Substitutions in an antibody Fv against a Bradyrhizobium DUF4142 protein

The target, a DUF4142 domain-containing protein from Bradyrhizobium: MDRAMHVQHLEEAERHIAQGEGHIVEQEDRIANLARDGHDTTEARKLLDNFYATQMLHIQHRDRIREELEQ

The starting antibody Fv: VH: EVQLVQSGAEVKKPGASVKVSCKASGYDVTRGDLHWVRQAPGQGLEWIGGINVKDGETYYRRKFQGRVTMTADTSTSTVYMELSSLRSEDTAVYYCARVFHFLSRGIKVFVIWGQGTLVTVSS VL: DVQVTQSPSSLSASVGDRVTITCRSSQSLIDDYGDNALSWYLHKPGKAPQLLIYDASTRAIGVPDRFSGSGSGTDFTLTISSLQPEDFATYYCLQDLDNVFTFGQGTKVEIK

Modelled complex:
């Protein structure tokens, strides 16, 4: 795959990471609201943990593309 | 882009202090803890401590208590680690890293690492 | 403080070998959630450490199936079922009980 395609894939990976940060922020805020209102947060916390796990994947993928571009 | 960028290499004399910076970009630095880990030549990884940027709470490995100070400047999205009374055995590469804390499991993982900062202590 | 000890400190292996690395903790790493506060990292010179396993046995997303973790409490094992050329690196266990982190001393896996 040529360099221009790797750069395009890197830009897409960065967009996925940015979206993942947005999902984390929104879910953290939702958990805080639920807790303040005295609601159960169990399922909301599990969803946040899934957002963390997905974000870890996006970051690892982006880092692999960066390493390929440095070669 | 989401990343941690550290300040450049430092050369210090014994007895001096060093202050290494770690700038977060692409995310809200108050969302998650930042921790510092070092590796001396020929040695393994060694955790130094961490800071919860949101409330300013710090946790230091006992070995470094009294010599290390971690601070945050949220206006510049930057965390600092200052190590004082430097000795030759403090020569190491110093890393900052973002830690995710899984809330439903109580598990903490290092997810994003800075590029490392070489600190050399020699006369 | 919690101490963690890795074994062996280094080993030589060939591509295709099964590699086993152990980590022993001075106290139980079972946390208040019933999970193990133990993870495994891979580290190559000039690169950031890479997470392989967390909660003793949960493979991080994107980590190849040849990596597996096992154990509970005080005794933990990382297994590489069929060593690949990219797996020559130093491996660390890490405990994270009570907001205090301790790395094991590391296990360097070298090509025979």
């Amino acid at each position: 795959m040529d360099r221009a395609m790797h750069v395009q894939h890197l830009e897409e990976a960065e967009r996925h990471i940015a979206q993942g940060e947005g999902h984390i922020v929104e879910q953290e805020d939702r958990i805080a609201n639920l807790a303040r209102d005295g609601h159960d947060t169990t399922e909301a916390r599990k969803l946040l943990d899934n957002f963390y796990a997905t974000q870890m994947l996006h970051i690892q993928h982006r880092d692999r593309i960066r390493e390929e571009l440095e070669q | 882009e989401v990343q941690l960028v550290q300040s450049g290499a430092e050369v210090k004399k014994p007895g001096a202090s060093v202050k290494v910076s770690c700038k977060a970009s692409g995310y809200d630095v108050t969302r998650g803890d930042l921790h510092w880990v070092r590796q001396a030549p020929g040695q393994g990884l060694e955790w130094i401590g961490g800071i919860n940027v949101k409330d300013g709470e710090t946790y230091y490995r006992r070995k470094f208590q009294g010599r290390v100070t971690m601070t945050a400047d949220t206006s510049t999205s930057t965390v600092y680690m200052e190590l004082s009374s430097l000795r030759s055995e403090d020569t190491a590469v110093y890393y900052c890293a973002r830690v995710f804390h899984f809330l439903s499991r109580g598990i903490k993982v290092f997810v994003i690492w800075g590029q490392g900062t070489l600190v050399t202590v020699s006369s | 403080d919690v101490q963690v000890t890795q074994s062996p400190s280094s080993l030589s292996a060939s591509v295709g070998d099964r590699v086993t690395i152990t980590c022993r903790s001075s106290q139980s790493l079972i946390d208040d959630y019933g999970d193990n506060a133990l993870s495994w990292y891979l580290h190559k010179p000039g690169k950031a450490p890479q997470l392989l396993i967390y909660d003793a046995s949960t493979r991080a997303i994107g980590v190849p199936d040849r990596f597996s973790g096992s154990g509970s409490g005080t005794d933990f094992t990382l297994t590489i079922s069929s060593l690949q050329p990219e797996d020559f690196a130093t491996y660390y266990c890490l405990q994270d009980l009570d907001n205090v982190f301790t790395f094991g001393q590391g296990t360097k896996v070298e090509i025979k």

The site is helical. The heavy chain's CDR-H3 loop lies against target R45, D49, Y52, M56 and their neighbours, CDR-H1 faces an acidic stretch around target E21, E28 and D29, and the light chain's CDR-L2 meets target A53 and L57. Binder residues are labelled heavy or light and numbered sequentially along each chain.

All structures and outcomes here are computed predictions, not measurements. Each candidate is built on the incumbent, the best design so far, and compared with it.

Candidate 1. Put simply, heavy F100W with heavy S104T is predicted to make this binder stick much less tightly. Both sit in CDR-H3. The tryptophan keeps the phenylalanine's contacts with target Y52, Q55 and M56 and adds I24. The threonine retains a hydrogen bond to target D49 but loses the backbone bond to it and the contact with K46. Heavy Q3 also loses its hydrogen bond to target R66. Added bulk may shift the loop, but neither substitution can be blamed alone. The starting design stays.

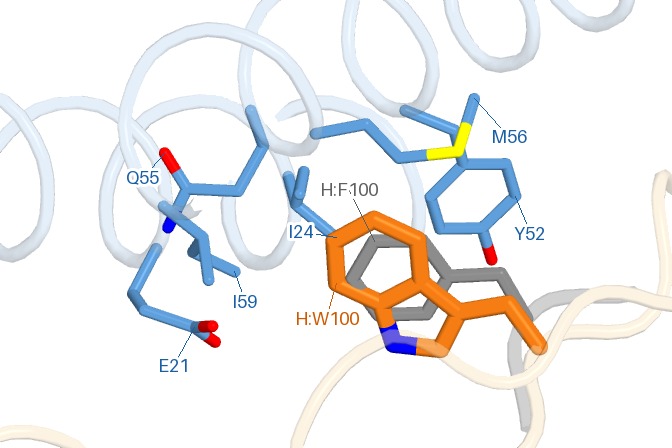
Heavy F100W is shown with the old side chain gray, the new one orange, and target residues including I24, Y52, Q55 and M56 blue. Throughout, dashed lines are the polar contacts of just the one model drawn; the text counts only contacts that most of the models share.

Candidate 2. The predicted effect of heavy F100V on binding is about neutral. The smaller valine holds target Y52 but no longer reaches Q55 or M56, while heavy F102 parts from target M56 and heavy L103 from target L48. The contacts do not explain why these losses cost so little. The valine is not carried forward.

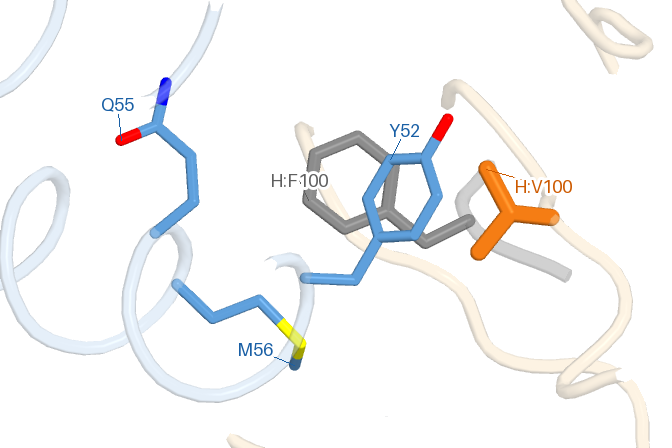
Heavy F100V is shown with target Y52, Q55 and M56.

Candidate 3. If we introduce light A60V, we can expect tighter binding. This CDR-L2 alanine only grazes target M56, whereas valine rests against it. Nearby, light Y54 also meets that methionine, and light L51 gains a backbone hydrogen bond to target Q60. The larger nonpolar side chain probably fills space beside the methionine and helps seat the light chain. This candidate becomes the incumbent.

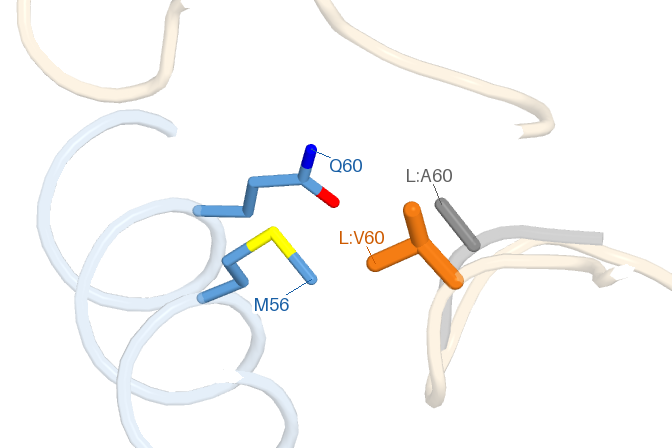
Light A60V is shown with target M56 and Q60.

Candidate 4. Heavy S104T with heavy I112Y is predicted to render the binder less potent at binding than the incumbent. The threonine again gives up target K46 and the backbone bond to D49. At the end of CDR-H3, tyrosine keeps the isoleucine's contact with target I59, adds I17 and E21, and hydrogen-bonds to E21 and Q55. A richer set of contacts evidently need not make a better design. Neither substitution is kept.

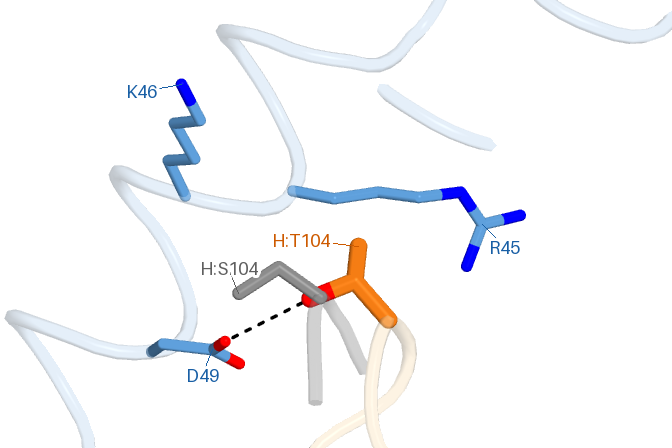
Heavy S104T is shown with target R45, K46 and D49.

Candidate 5. With light D31N and light D35H, the complex is predicted to form more readily. Neither CDR-L1 position makes lasting contact with the target, before or after, but framework residue light Q50 now rests against target Q60 and hydrogen-bonds to it. Removing negative charge may suit a site rich in acidic residues, though any such effect is indirect and belongs to the pair. Both join light A60V in the incumbent.

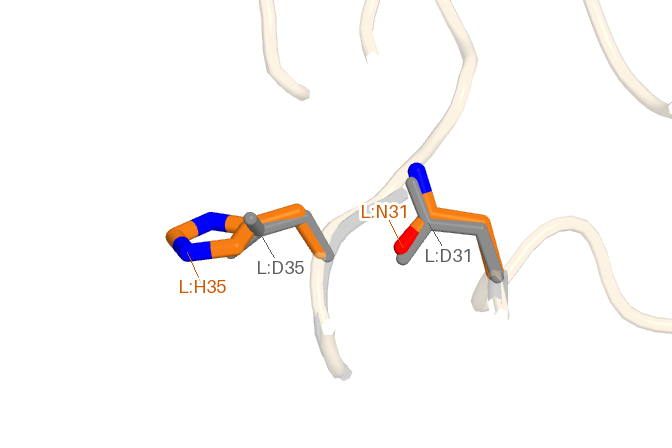
Light D31N and light D35H are shown, with no target residue near enough to draw.

Candidate 6. Heavy Y27R with heavy F102Y makes the modelled binder stick far less tightly. In the incumbent, heavy Y27 in CDR-H1 lies against target E21, and heavy F102 in CDR-H3 against target D49, Y52 and M56. One substitution trades a ring for a positive charge, and the other adds a hydroxyl. The variant cannot be placed reliably on the target, so its contacts offer no explanation. The incumbent stands.

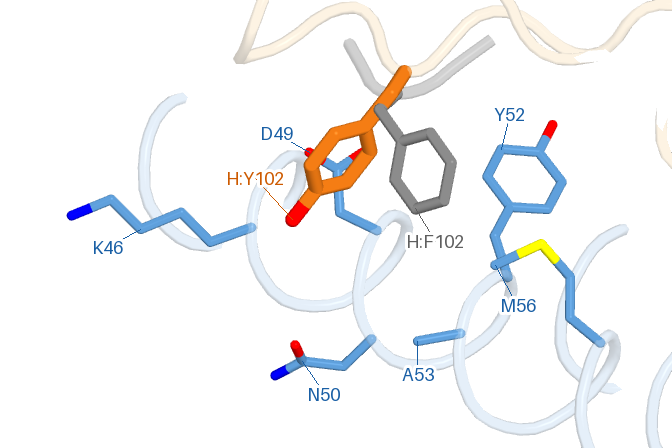
Heavy F102Y, overlaid on the earlier design's pose, is shown with target residues including D49, Y52 and M56.

Candidate 7. The computed effect of heavy F100T on binding is negative. In this incumbent the phenylalanine spans target Y52, Q55, M56 and I59, while the small, polar threonine reaches only Y52. Light L51 also leaves target M56, and light Q50 loses its hydrogen bond to target Q60. Since the similarly sized valine is tolerated in the starting design, polarity or the altered light chain may matter alongside size. Phenylalanine stays.

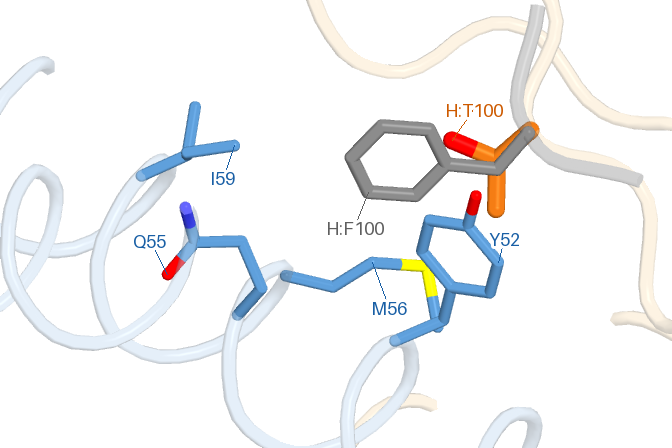
Heavy F100T is shown with target Y52, Q55, M56 and I59.

Candidate 8. If we introduce heavy F100M, the prediction is looser binding. Methionine preserves the contacts with target Y52 and Q55 but misses M56 and I59. Being nonpolar is apparently not enough: in this incumbent, a flat phenyl ring may fit the surface better than a flexible chain. The substitution is dropped.

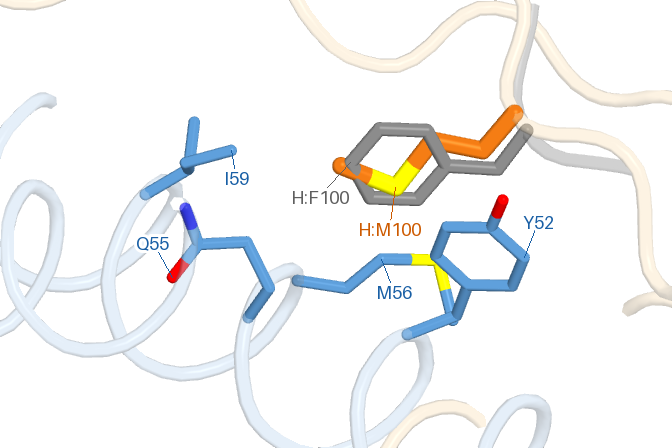
Heavy F100M is shown with target Y52, Q55, M56 and I59.

Candidate 9. Heavy G32S is expected to leave the binder about as potent at binding as the incumbent. Neither glycine nor serine at this CDR-H1 position engages the target consistently, which may be why the change is tolerated. The hydrogen bond from light Q50 to target Q60 disappears at no clear cost. The incumbent is unchanged.

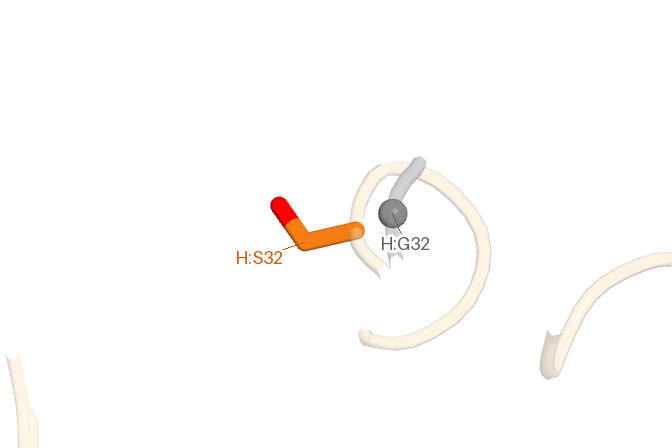
Heavy G32S is shown, with no target residue near enough to draw.

Candidate 10. With heavy G26K, the modelled complex forms less readily. This CDR-H1 glycine brushes target E21, and lysine finds no stable partner despite the acidic surface. Light Q50 loses its bond to target Q60, but that also happens in candidate 9, so the contacts leave the decline unexplained. Glycine may allow a backbone shape that lysine disfavors, and it is retained.

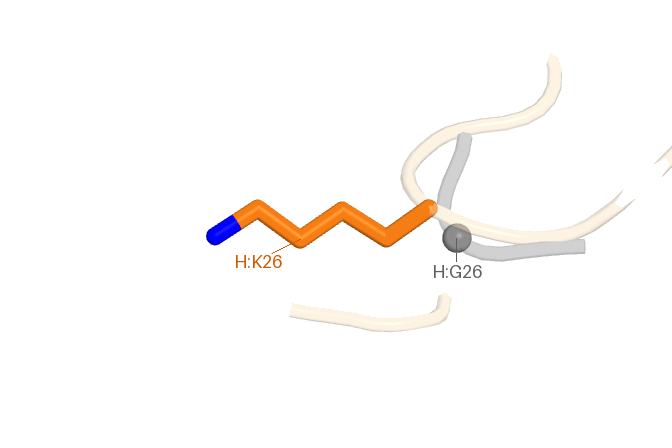
Heavy G26K is shown, with no target residue close enough to appear.

Candidate 11. Put simply, light I61Q is predicted to leave the binder sticking much as before. The CDR-L2 isoleucine touches target A53 and L57, while glutamine keeps only L57, and the bond from light Q50 to target Q60 is again absent. Glutamine's methylene groups may supply enough nonpolar surface here. The incumbent keeps isoleucine.

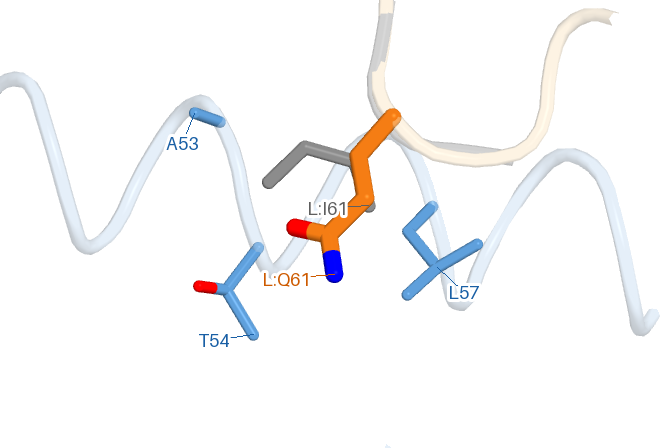
Light I61Q is shown with target A53, T54 and L57.

Candidate 12. The predicted effect of heavy H101N with heavy S104R on binding is negative. Heavy position 101 only skims target D49 and Y52 with either side chain. The arginine keeps target K46 and the backbone bond to D49, but loses R45 and the serine's other hydrogen bond to D49. Light Q50 also loses its bond to target Q60. A long cation may sit poorly beside target R45 and K46, although its effect is not isolated. Both substitutions are discarded.

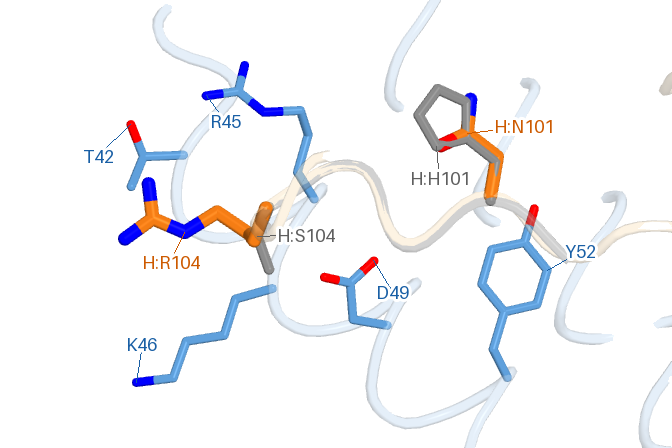
Heavy S104R and heavy H101N are shown with target T42, R45, K46, D49 and Y52.

Candidate 13. If we introduce heavy F102H and heavy S104W, we can expect much looser binding. Histidine hydrogen-bonds to target D49 but surrenders the phenylalanine's packing against D49, Y52 and M56. Tryptophan leans on target D49 without the serine's hydrogen bonds or its contacts with R45 and K46. Heavy L103 also leaves target R45, and light Q50 leaves target Q60. Together the substitutions seem to undo both the loop's nonpolar fit and its polar anchoring. The incumbent holds.

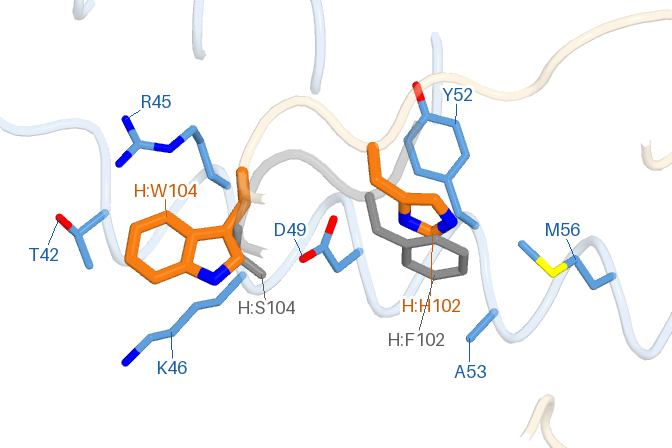
Heavy S104W and heavy F102H are shown with target residues including R45, K46, D49, Y52 and M56.

Candidate 14. Heavy S104T with heavy R105T is predicted to render the binder more potent at binding. This time heavy T104 keeps all the serine's contacts, including the hydrogen bonds to target D49, and also packs against that aspartate. Heavy position 105 only grazes target D49 before and after, and heavy E1 loses its salt bridge to target R66. Removing a positive charge near target R45 and K46 may let the loop settle. Heavy S104T also appears in candidates 1 and 4, so its context seems to matter, and credit goes to the pair. This is the new incumbent.

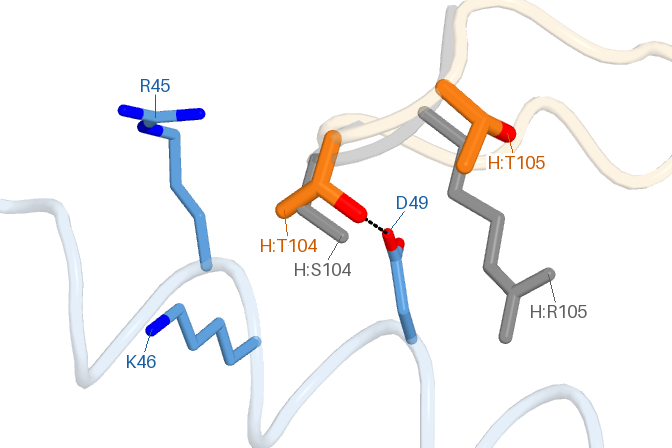
Heavy S104T and heavy R105T are shown with target R45, K46 and D49.

Candidate 15. With heavy F102W, the complex is predicted to form far less readily. Tryptophan keeps the contacts with target D49, Y52 and M56 and adds A53. However, neighbouring heavy L103 loses target R45 and its backbone hydrogen bond to D49, and heavy V2 loses target E21. The larger ring probably pushes the loop out of position. The substitution is rejected.

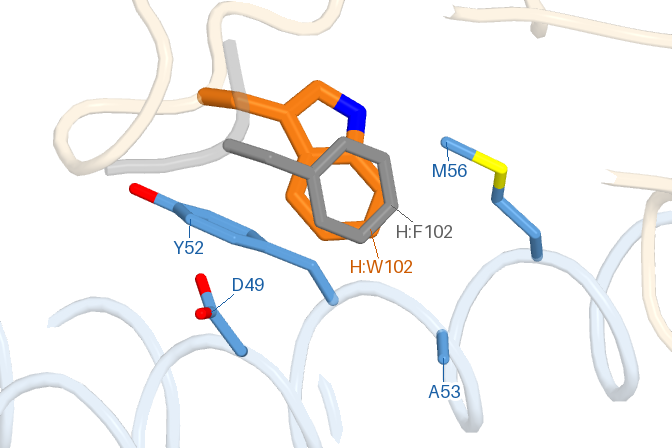
Heavy F102W is shown with target D49, Y52, A53 and M56.

The best design overall is candidate 14, which is predicted to bind far better than the start, with a confidently modelled interface. It carries light A60V, D31N and D35H, together with heavy S104T and R105T.

Its sequence: VH: EVQLVQSGAEVKKPGASVKVSCKASGYDVTRGDLHWVRQAPGQGLEWIGGINVKDGETYYRRKFQGRVTMTADTSTSTVYMELSSLRSEDTAVYYCARVFHFLTTGIKVFVIWGQGTLVTVSS VL: DVQVTQSPSSLSASVGDRVTITCRSSQSLINDYGHNALSWYLHKPGKAPQLLIYDASTRVIGVPDRFSGSGSGTDFTLTISSLQPEDFATYYCLQDLDNVFTFGQGTKVEIK

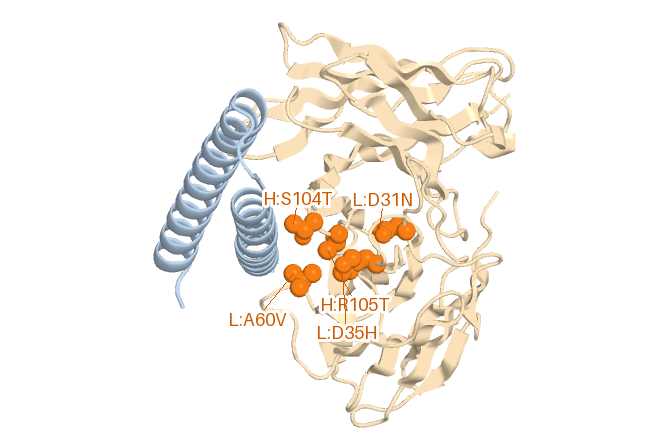
The whole final complex is shown with the target pale blue, the binder pale orange, and side chains that differ from the start as orange spheres.

The predictions favor well-fitted nonpolar cover over target Y52 and M56: phenylalanine at heavy 100 and 102, and valine at light 60, alongside heavy V111 and light L51 and Y54. At target D49, they favor backbone hydrogen bonds from heavy 103 and 104 and a small hydroxyl-bearing side chain at heavy 104, best as threonine paired with heavy T105. Heavy R31 and R98 supply salt bridges to the target's acidic stretch, though neither is varied here. Away from direct contact, replacing the aspartates at light 31 and 35 together is favored.

The predictions argue against tryptophan at heavy 102, threonine or methionine at heavy 100, and lysine at heavy 26. Paired substitutions that put larger residues at heavy 100, 104 or 112 also fare poorly, while serine at heavy 32 and glutamine at light 61 are tolerated. Above all, they favor preserving the backbone hydrogen bonds between CDR-H3 and target D49 over gaining extra contacts with a bigger side chain.